# Designing a minibinder against a MazG-like protein from Clostridiaceae

The target is a MazG-like family protein from Clostridiaceae, and the sequence used here may represent only one domain of it.

Target sequence: MFSSDELNILDNIKLIENYKAFLLSSVADLFTSMAKGNKSSTDEIIDELSEIIILSYMLGRRLGISFSEIDDKIVKKLKLGLLKEETDTQYQDCAKLISYIKEGREV

The site is a largely helical surface of mixed character, with small and hydrophobic side chains lying among polar and charged ones. The starting design, a minibinder of 63 residues, meets it with two helices.

Starting design: MTMKELIEKQKGKIAELKELKKEVKEENPPDDKEAQEQIKQIDIALAVTELALAIAEKNLAAQ

The two are predicted to dock like this:
């Protein structure tokens, strides 16, 4: 017989394994949609990308990582990307995403 | 969604991708550059989906 704490730990482990499987499935769905060419819709791509993003945050939360810790690391990685020699397109995309994240956090 | 449901979804996706690959091959000449690129992308999607299936089956077996 498991204690209440042991059942919570086992439930968390199961949830972590489920999030990992769902995350990979969402990536597979994205690759499938992109392989269809013009037979896939923008709405399908948005659904798949959003699921990947959601599952990444939810998995992080189950691992004890806060949403803000993930966002802070994203901005740090993007800033490092600005310092590298990259194409003008890649540079502009990094800068735009940094600005978007900072505006989204100013409620 | 359960691991059993995820496994069945992934098996269905594999069948769909194999059928799509067959259709692309039948509907296009073998030297069509766009069709060959699409076949390559289908093969990549198949590989990712088969990996996802293997991981889901491992998770189910661990339950």
């Amino acid at each position: 017989m498991f204690s209440s704490d042991e059942l919570n730990i086992l439930d968390n482990i199961k949830l972590i394994e489920n999030y990992k499987a769902f995350l990979l499935s969402s990536v597979a769905d994205l690759f499938t949609s992109m392989a269809k060419g013009n037979k896939s819709s923008t709405d399908e791509i948005i659904d798949e990308l959003s699921e990947i993003i959601i599952l990444s945050y939810m998995l992080g939360r189950r691992l004890g990582i806060s949403f803000s810790e993930i966002d802070d690391k994203i901005v740090k990685k993007l800033k490092l990307g600005l310092l590298k020699e990259e194409t003008d397109t890649q540079y502009q995309d990094c800068a735009k995403l940094i600005s978007y994240i900072k505006e989204g956090r100013e409620v | 969604m359960t691991m059993k449901e995820l496994i069945e979804k992934q098996k269905g996706k594999i069948a769909e991708l194999k059928e799509l690959k067959k259709e692309v091959k039948e509907e296009n000449p073998p030297d069509d550059k766009e069709a060959q690129e699409q076949i390559k992308q289908i093969d990549i999607a198949l590989a990712v989906t088969e990996l996802a299936l293997a991981i889901a089956e491992k998770n189910l077996a661990a339950q």

At the outset, the binder's first helix runs past target residues Phe22, Ser25, Asp29 and Lys36, while its second lies along Leu24, Ala28, Phe31 and Ala35. All structures and binding effects described here are computed predictions, not measurements. Each step edits the parent sequence, meaning the best design so far, and is compared with it.

## 1. Glu34Gly

The edit Glu34Gly, in the binder's second helix, is predicted to be tolerated. Neither glutamate nor glycine makes a stable contact with the target, so removing the side chain and its charge probably costs the interface nothing. The parent sequence is retained.

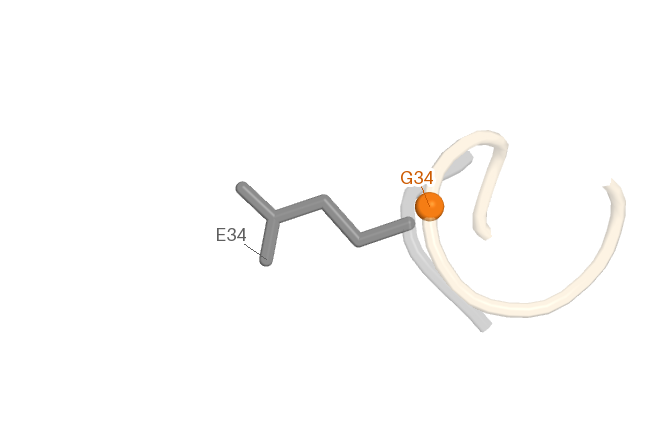
Glu34Gly, with no target residue near enough to draw; close-ups show the old side chain in gray, the new one in orange and target residues in blue. Dashes in these pictures mark polar contacts in a single prediction; the description keeps to bonds found in a majority of the models.

## 2. Leu6Phe

With Leu6Phe in the first helix, computed binding is essentially unchanged. The ring rests on the same target residues as leucine: Ala21, Phe22 and Ser25. Elsewhere, binder Lys13 trades its contact with Thr32 for a hydrogen bond to Ser25, the second helix gains some packing, and binder Lys9 loses its salt bridge to Asp29. Gains and losses may simply cancel, and leucine stays.

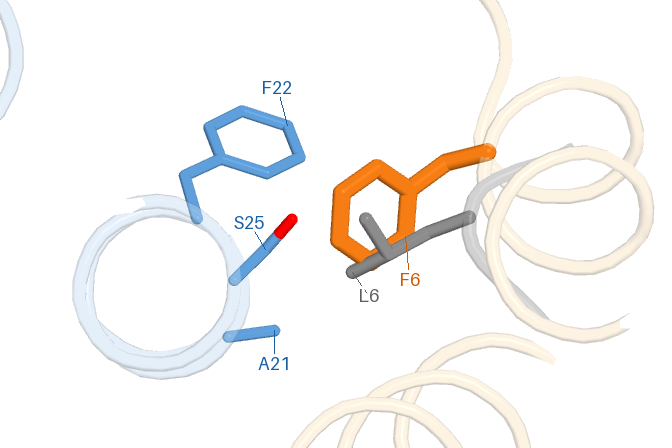
Leu6Phe with target residues Ala21, Phe22 and Ser25.

## 3. Gln41Ile

Gln41Ile, in the second helix, is about level with the parent sequence by the score. Glutamine lies against target Ala35, but the isoleucine variant cannot be placed reliably, so its contacts are unknown and the tie deserves caution. The edit is not adopted.

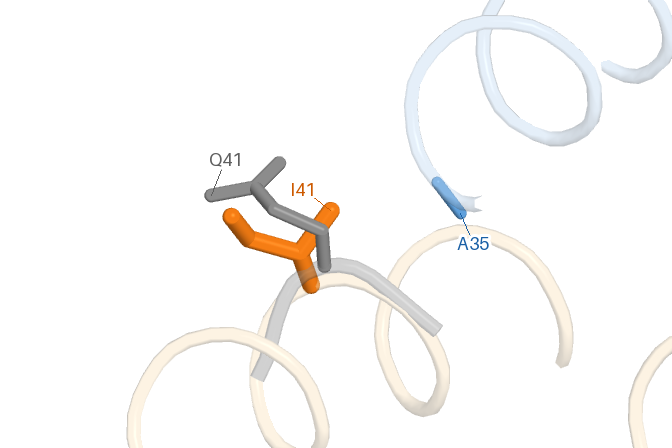
Gln41Ile with target residue Ala35.

## 4. Ala45Ile

Ala45Ile underperforms in silico. In the parent sequence, this second-helix alanine sets its methyl group against target Phe31. The variant has no dependable binding arrangement, which leaves the cause to inference: a larger side chain may hold the helices apart where they otherwise approach closely. Alanine is kept.

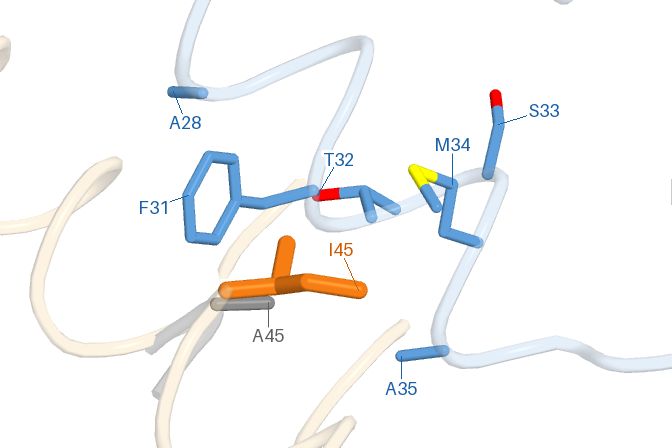
Ala45Ile laid onto the parent's pose, with target residues including Ala28, Phe31, Thr32 and Ala35.

## 5. Ile42Leu

The second-helix edit Ile42Leu is neutral in silico. Isoleucine only grazes target Ala35, whereas leucine, which branches farther from the backbone, settles against it. Meanwhile, binder Lys13 loses its contact with Thr32. The added packing brings no net predicted benefit, and the parent sequence stands.

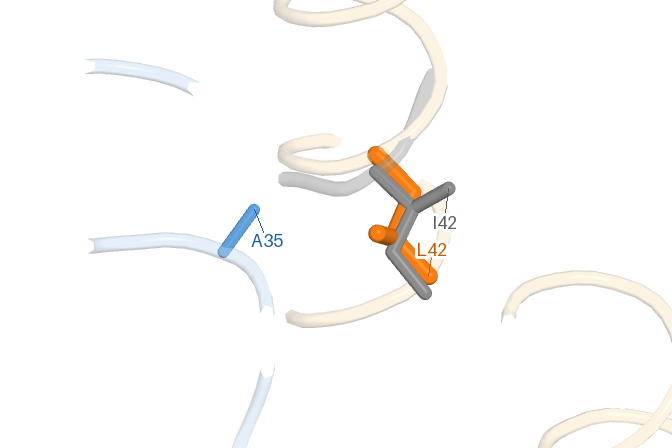
Ile42Leu with target residue Ala35.

## 6. Ala45Glu

Computed binding goes down with Ala45Glu. The snug contact between alanine and target Phe31 gives way to an uncertain model of the complex. Glutamate differs sharply from isoleucine in polarity, yet both are larger than alanine, so crowding is a plausible common cause. Burying a charge beside an aromatic ring could add to the cost. The edit is discarded.

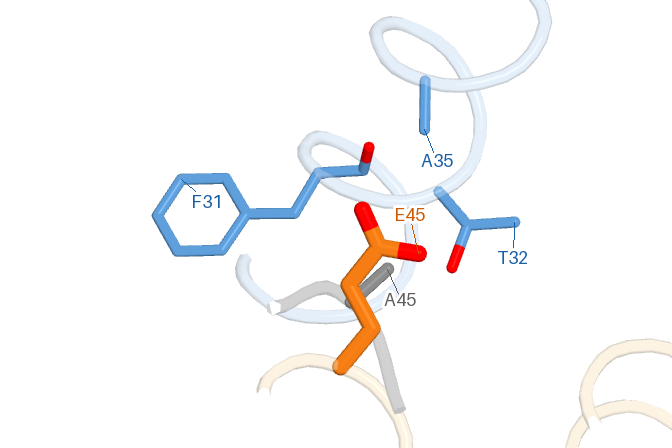
Ala45Glu with target residues Phe31, Thr32 and Ala35.

## 7. Ala45Val

Ala45Val is inferior to the parent sequence by the score. Valine adds just two methyl groups to the residue facing target Phe31, but again the binder cannot be positioned with confidence. Taken together, the three substitutions suggest that this position has little spare room, whatever the polarity of the side chain. Alanine remains.

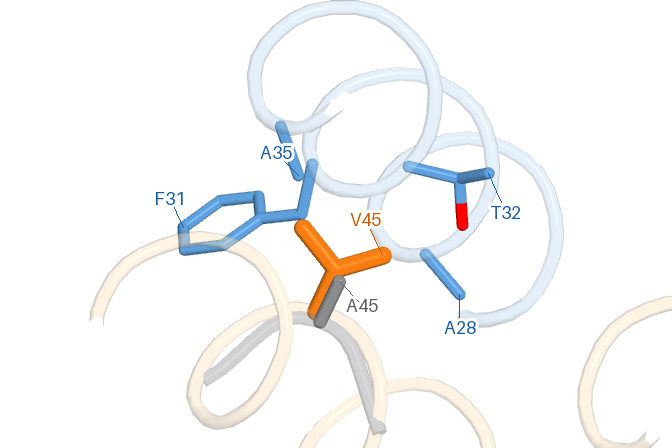
Ala45Val laid onto the parent's pose, with target residues Ala28, Phe31, Thr32 and Ala35.

## 8. Ile55Val

Ile55Val, toward the end of the second helix, outperforms the parent sequence in silico. Isoleucine contacts target Leu24, while valine keeps that contact and also meets Ala21. Since a shorter side chain touches more of the target, losing one carbon probably lets the helix sit closer on this hydrophobic patch. The variant becomes the parent sequence.

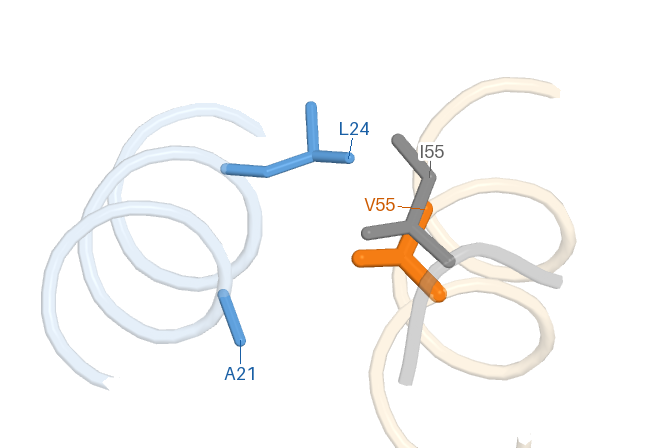
Ile55Val with target residues Ala21 and Leu24.

## 9. Asn59Gln

Asn59Gln leaves computed binding about where it was. In the current parent sequence, this second-helix asparagine leans on target Glu17. The longer glutamine does the same and adds a hydrogen bond to Asn18. Such a bond near the edge of an interface competes with water, which may explain why it earns nothing. The edit is not carried forward.

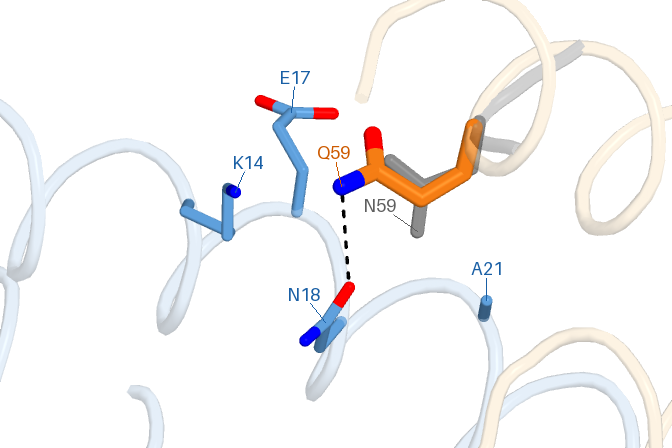
Asn59Gln with target residues Lys14, Glu17, Asn18 and Ala21.

## 10. Leu20Asn

The first-helix edit Leu20Asn is predicted to be damaging. Leucine lies against target Lys36, whose long hydrocarbon stem can serve as a hydrophobic surface despite its charged tip. The variant yields no trustworthy pose. Asparagine is shorter, polar and less suited to a helix, and any of these properties could contribute. Leucine is retained.

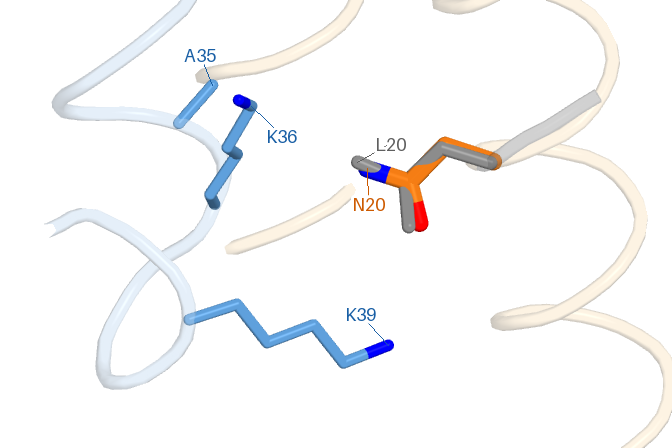
Leu20Asn with target residues Ala35, Lys36 and Lys39.

## 11. Gln38Phe

With Gln38Phe in the second helix, computed binding goes down sharply. Glutamine forms a hydrogen bond to the backbone of target Ala35, near the end of the target helix. Phenylalanine cannot supply that bond, and the resulting complex is too uncertain to interpret. The lost bond, the bulk of the ring or both may be responsible. The edit is dropped.

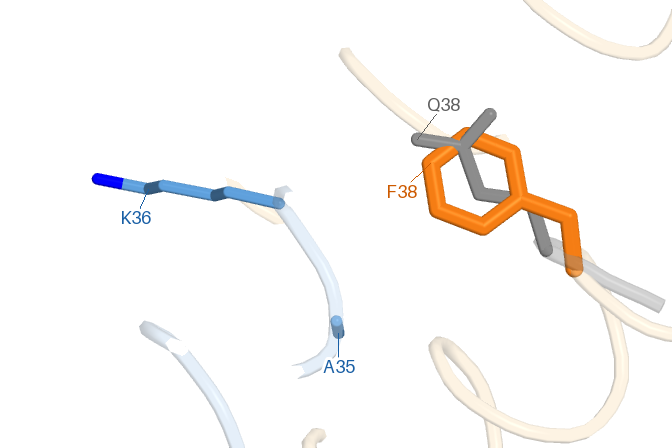
Gln38Phe with target residues Ala35 and Lys36.

## 12. Gln41Glu

Gln41Glu is predicted to be tolerated. Glutamate has nearly the shape of glutamine and rests on target Ala35 just as glutamine does. Together with the less certain isoleucine result, this suggests that the amide at binder position 41 has no special role. With no gain, the parent sequence keeps glutamine.

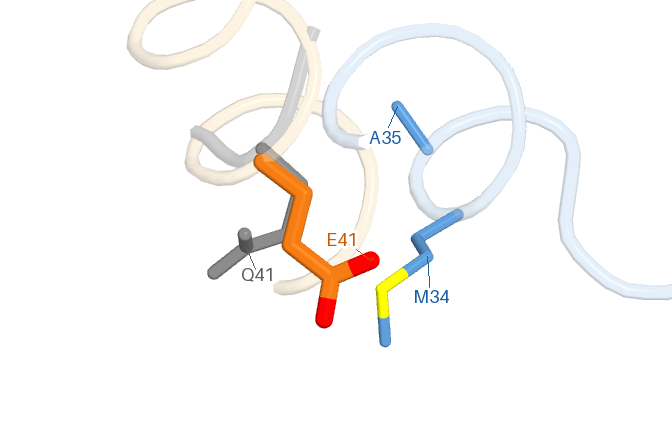
Gln41Glu with target residues Met34 and Ala35.

## 13. Val48Leu

Val48Leu, in the middle of the second helix, is superior by the score. In the current parent sequence valine contacts only target Ala28, whereas leucine spans Ala28 and Phe31. The small target alanine appears to leave room for a longer hydrophobic side chain to reach the neighbouring ring. Leucine also generally suits helices better than valine. The edit joins Ile55Val in the parent sequence.

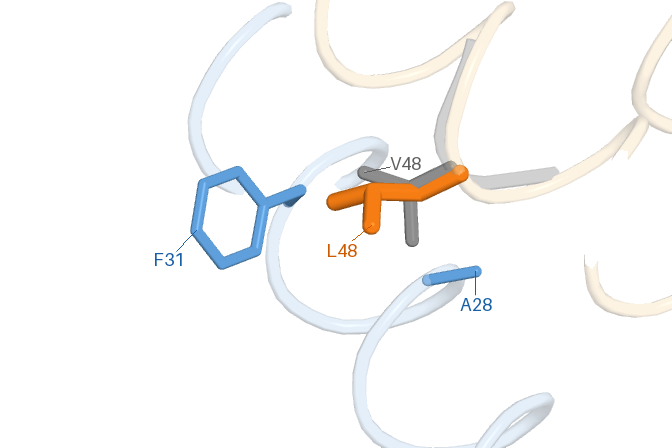
Val48Leu with target residues Ala28 and Phe31.

## 14. Thr49Asn

Thr49Asn, also in the second helix, performs on a par with the parent sequence in silico. Threonine makes only glancing contact with target Ala28 and Thr32, while asparagine forms a hydrogen bond to Thr32. As at binder position 59, the new bond may merely repay the cost of displacing water. Threonine stays.

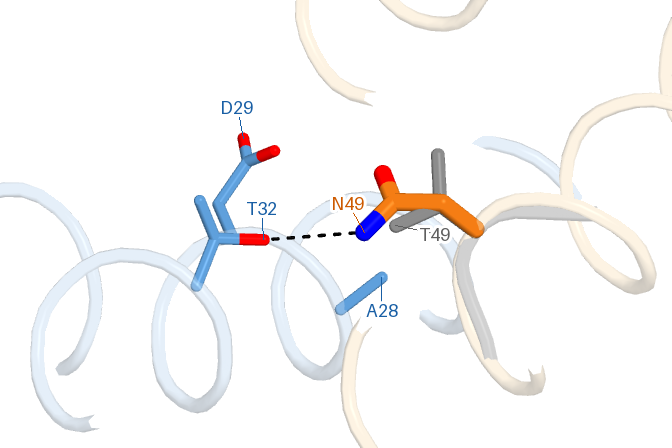
Thr49Asn with target residues Ala28, Asp29 and Thr32.

## 15. Gln10Lys

Gln10Lys, in the first helix, is predicted to be advantageous. Glutamine hardly reaches target Ser25. Lysine lies along that residue, hydrogen-bonds to both its side chain and its backbone, and forms a salt bridge with Asp29. Elsewhere, binder Leu6 gains contact with Ser25, and binder Asn59 no longer packs against Glu17. Lysine's length and positive charge probably suit this polar, acidic patch, and the edit enters the parent sequence.

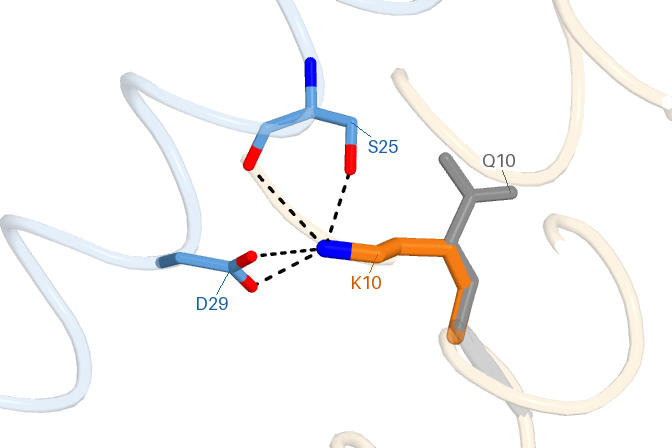
Gln10Lys with target residues Ser25 and Asp29.

## 16. Ala52His

Ala52His underperforms in silico by a wide margin. This second-helix alanine fits against target Leu24 and Ser25, and with histidine no reliable binding mode emerges. As at binder position 45, the likely explanation is that the helices pass too closely to admit a large side chain. The edit is set aside.

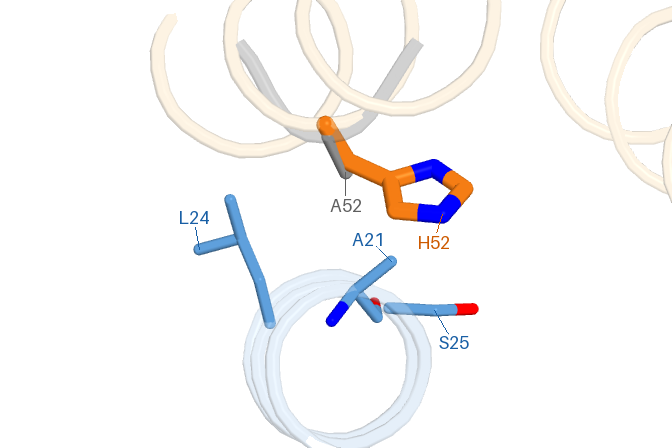
Ala52His with target residues Ala21, Leu24 and Ser25.

## The final design

The best design overall carries Ile55Val, Val48Leu and Gln10Lys. It far outperforms the starting design in silico, and its interface is predicted with confidence.

Final design: MTMKELIEKKKGKIAELKELKKEVKEENPPDDKEAQEQIKQIDIALALTELALAVAEKNLAAQ

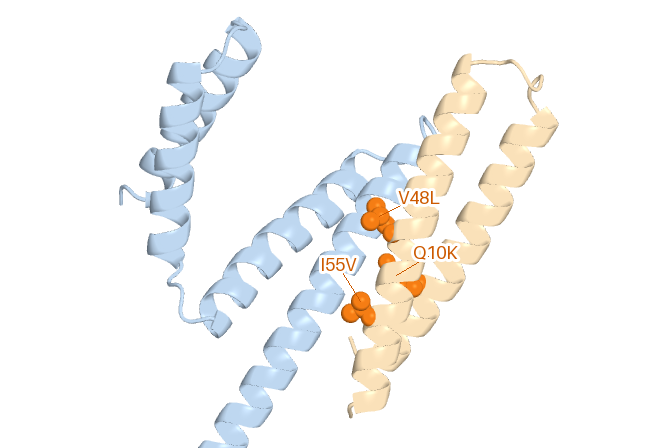
The final complex, with the target in pale blue, the binder in pale orange and side chains that differ from the start as orange spheres.

## What this target wants from a binder

The predictions favor a closely fitted hydrophobic face along target Ala21, Leu24, Ala28 and Phe31. On the binder's second helix, that means alanine at positions 45 and 52, the longer leucine at 48 and the compact valine at 55. Binder Ile44 and Leu51 complete this face, although neither is tested by an edit. Near the start of the binder, Met1, Met3 and Leu6 cover target Phe22, and phenylalanine at position 6 does about as well as leucine.

Around this core, the predictions favor lysine at binder position 10, joining Lys9 opposite target Asp29. They also favor leucine at 20 against the stem of target Lys36, and glutamine at 38 to bond with the backbone of Ala35. In the final model, binder Glu16 and Glu23 pair with target Lys36 and Lys39 respectively, while binder Lys13 sits near the like-charged Lys36; the value or cost of these contacts is untested.

The changes to avoid, on this computed evidence, are larger side chains at binder positions 45 and 52, a short polar residue at 20 and an aromatic ring at 38. The edits tried at 34, 41, 42, 49 and 59 make little predicted difference, even when they add packing or a hydrogen bond. Overall, the predictions favor side chains sized to the core and a well-placed complementary charge beside it.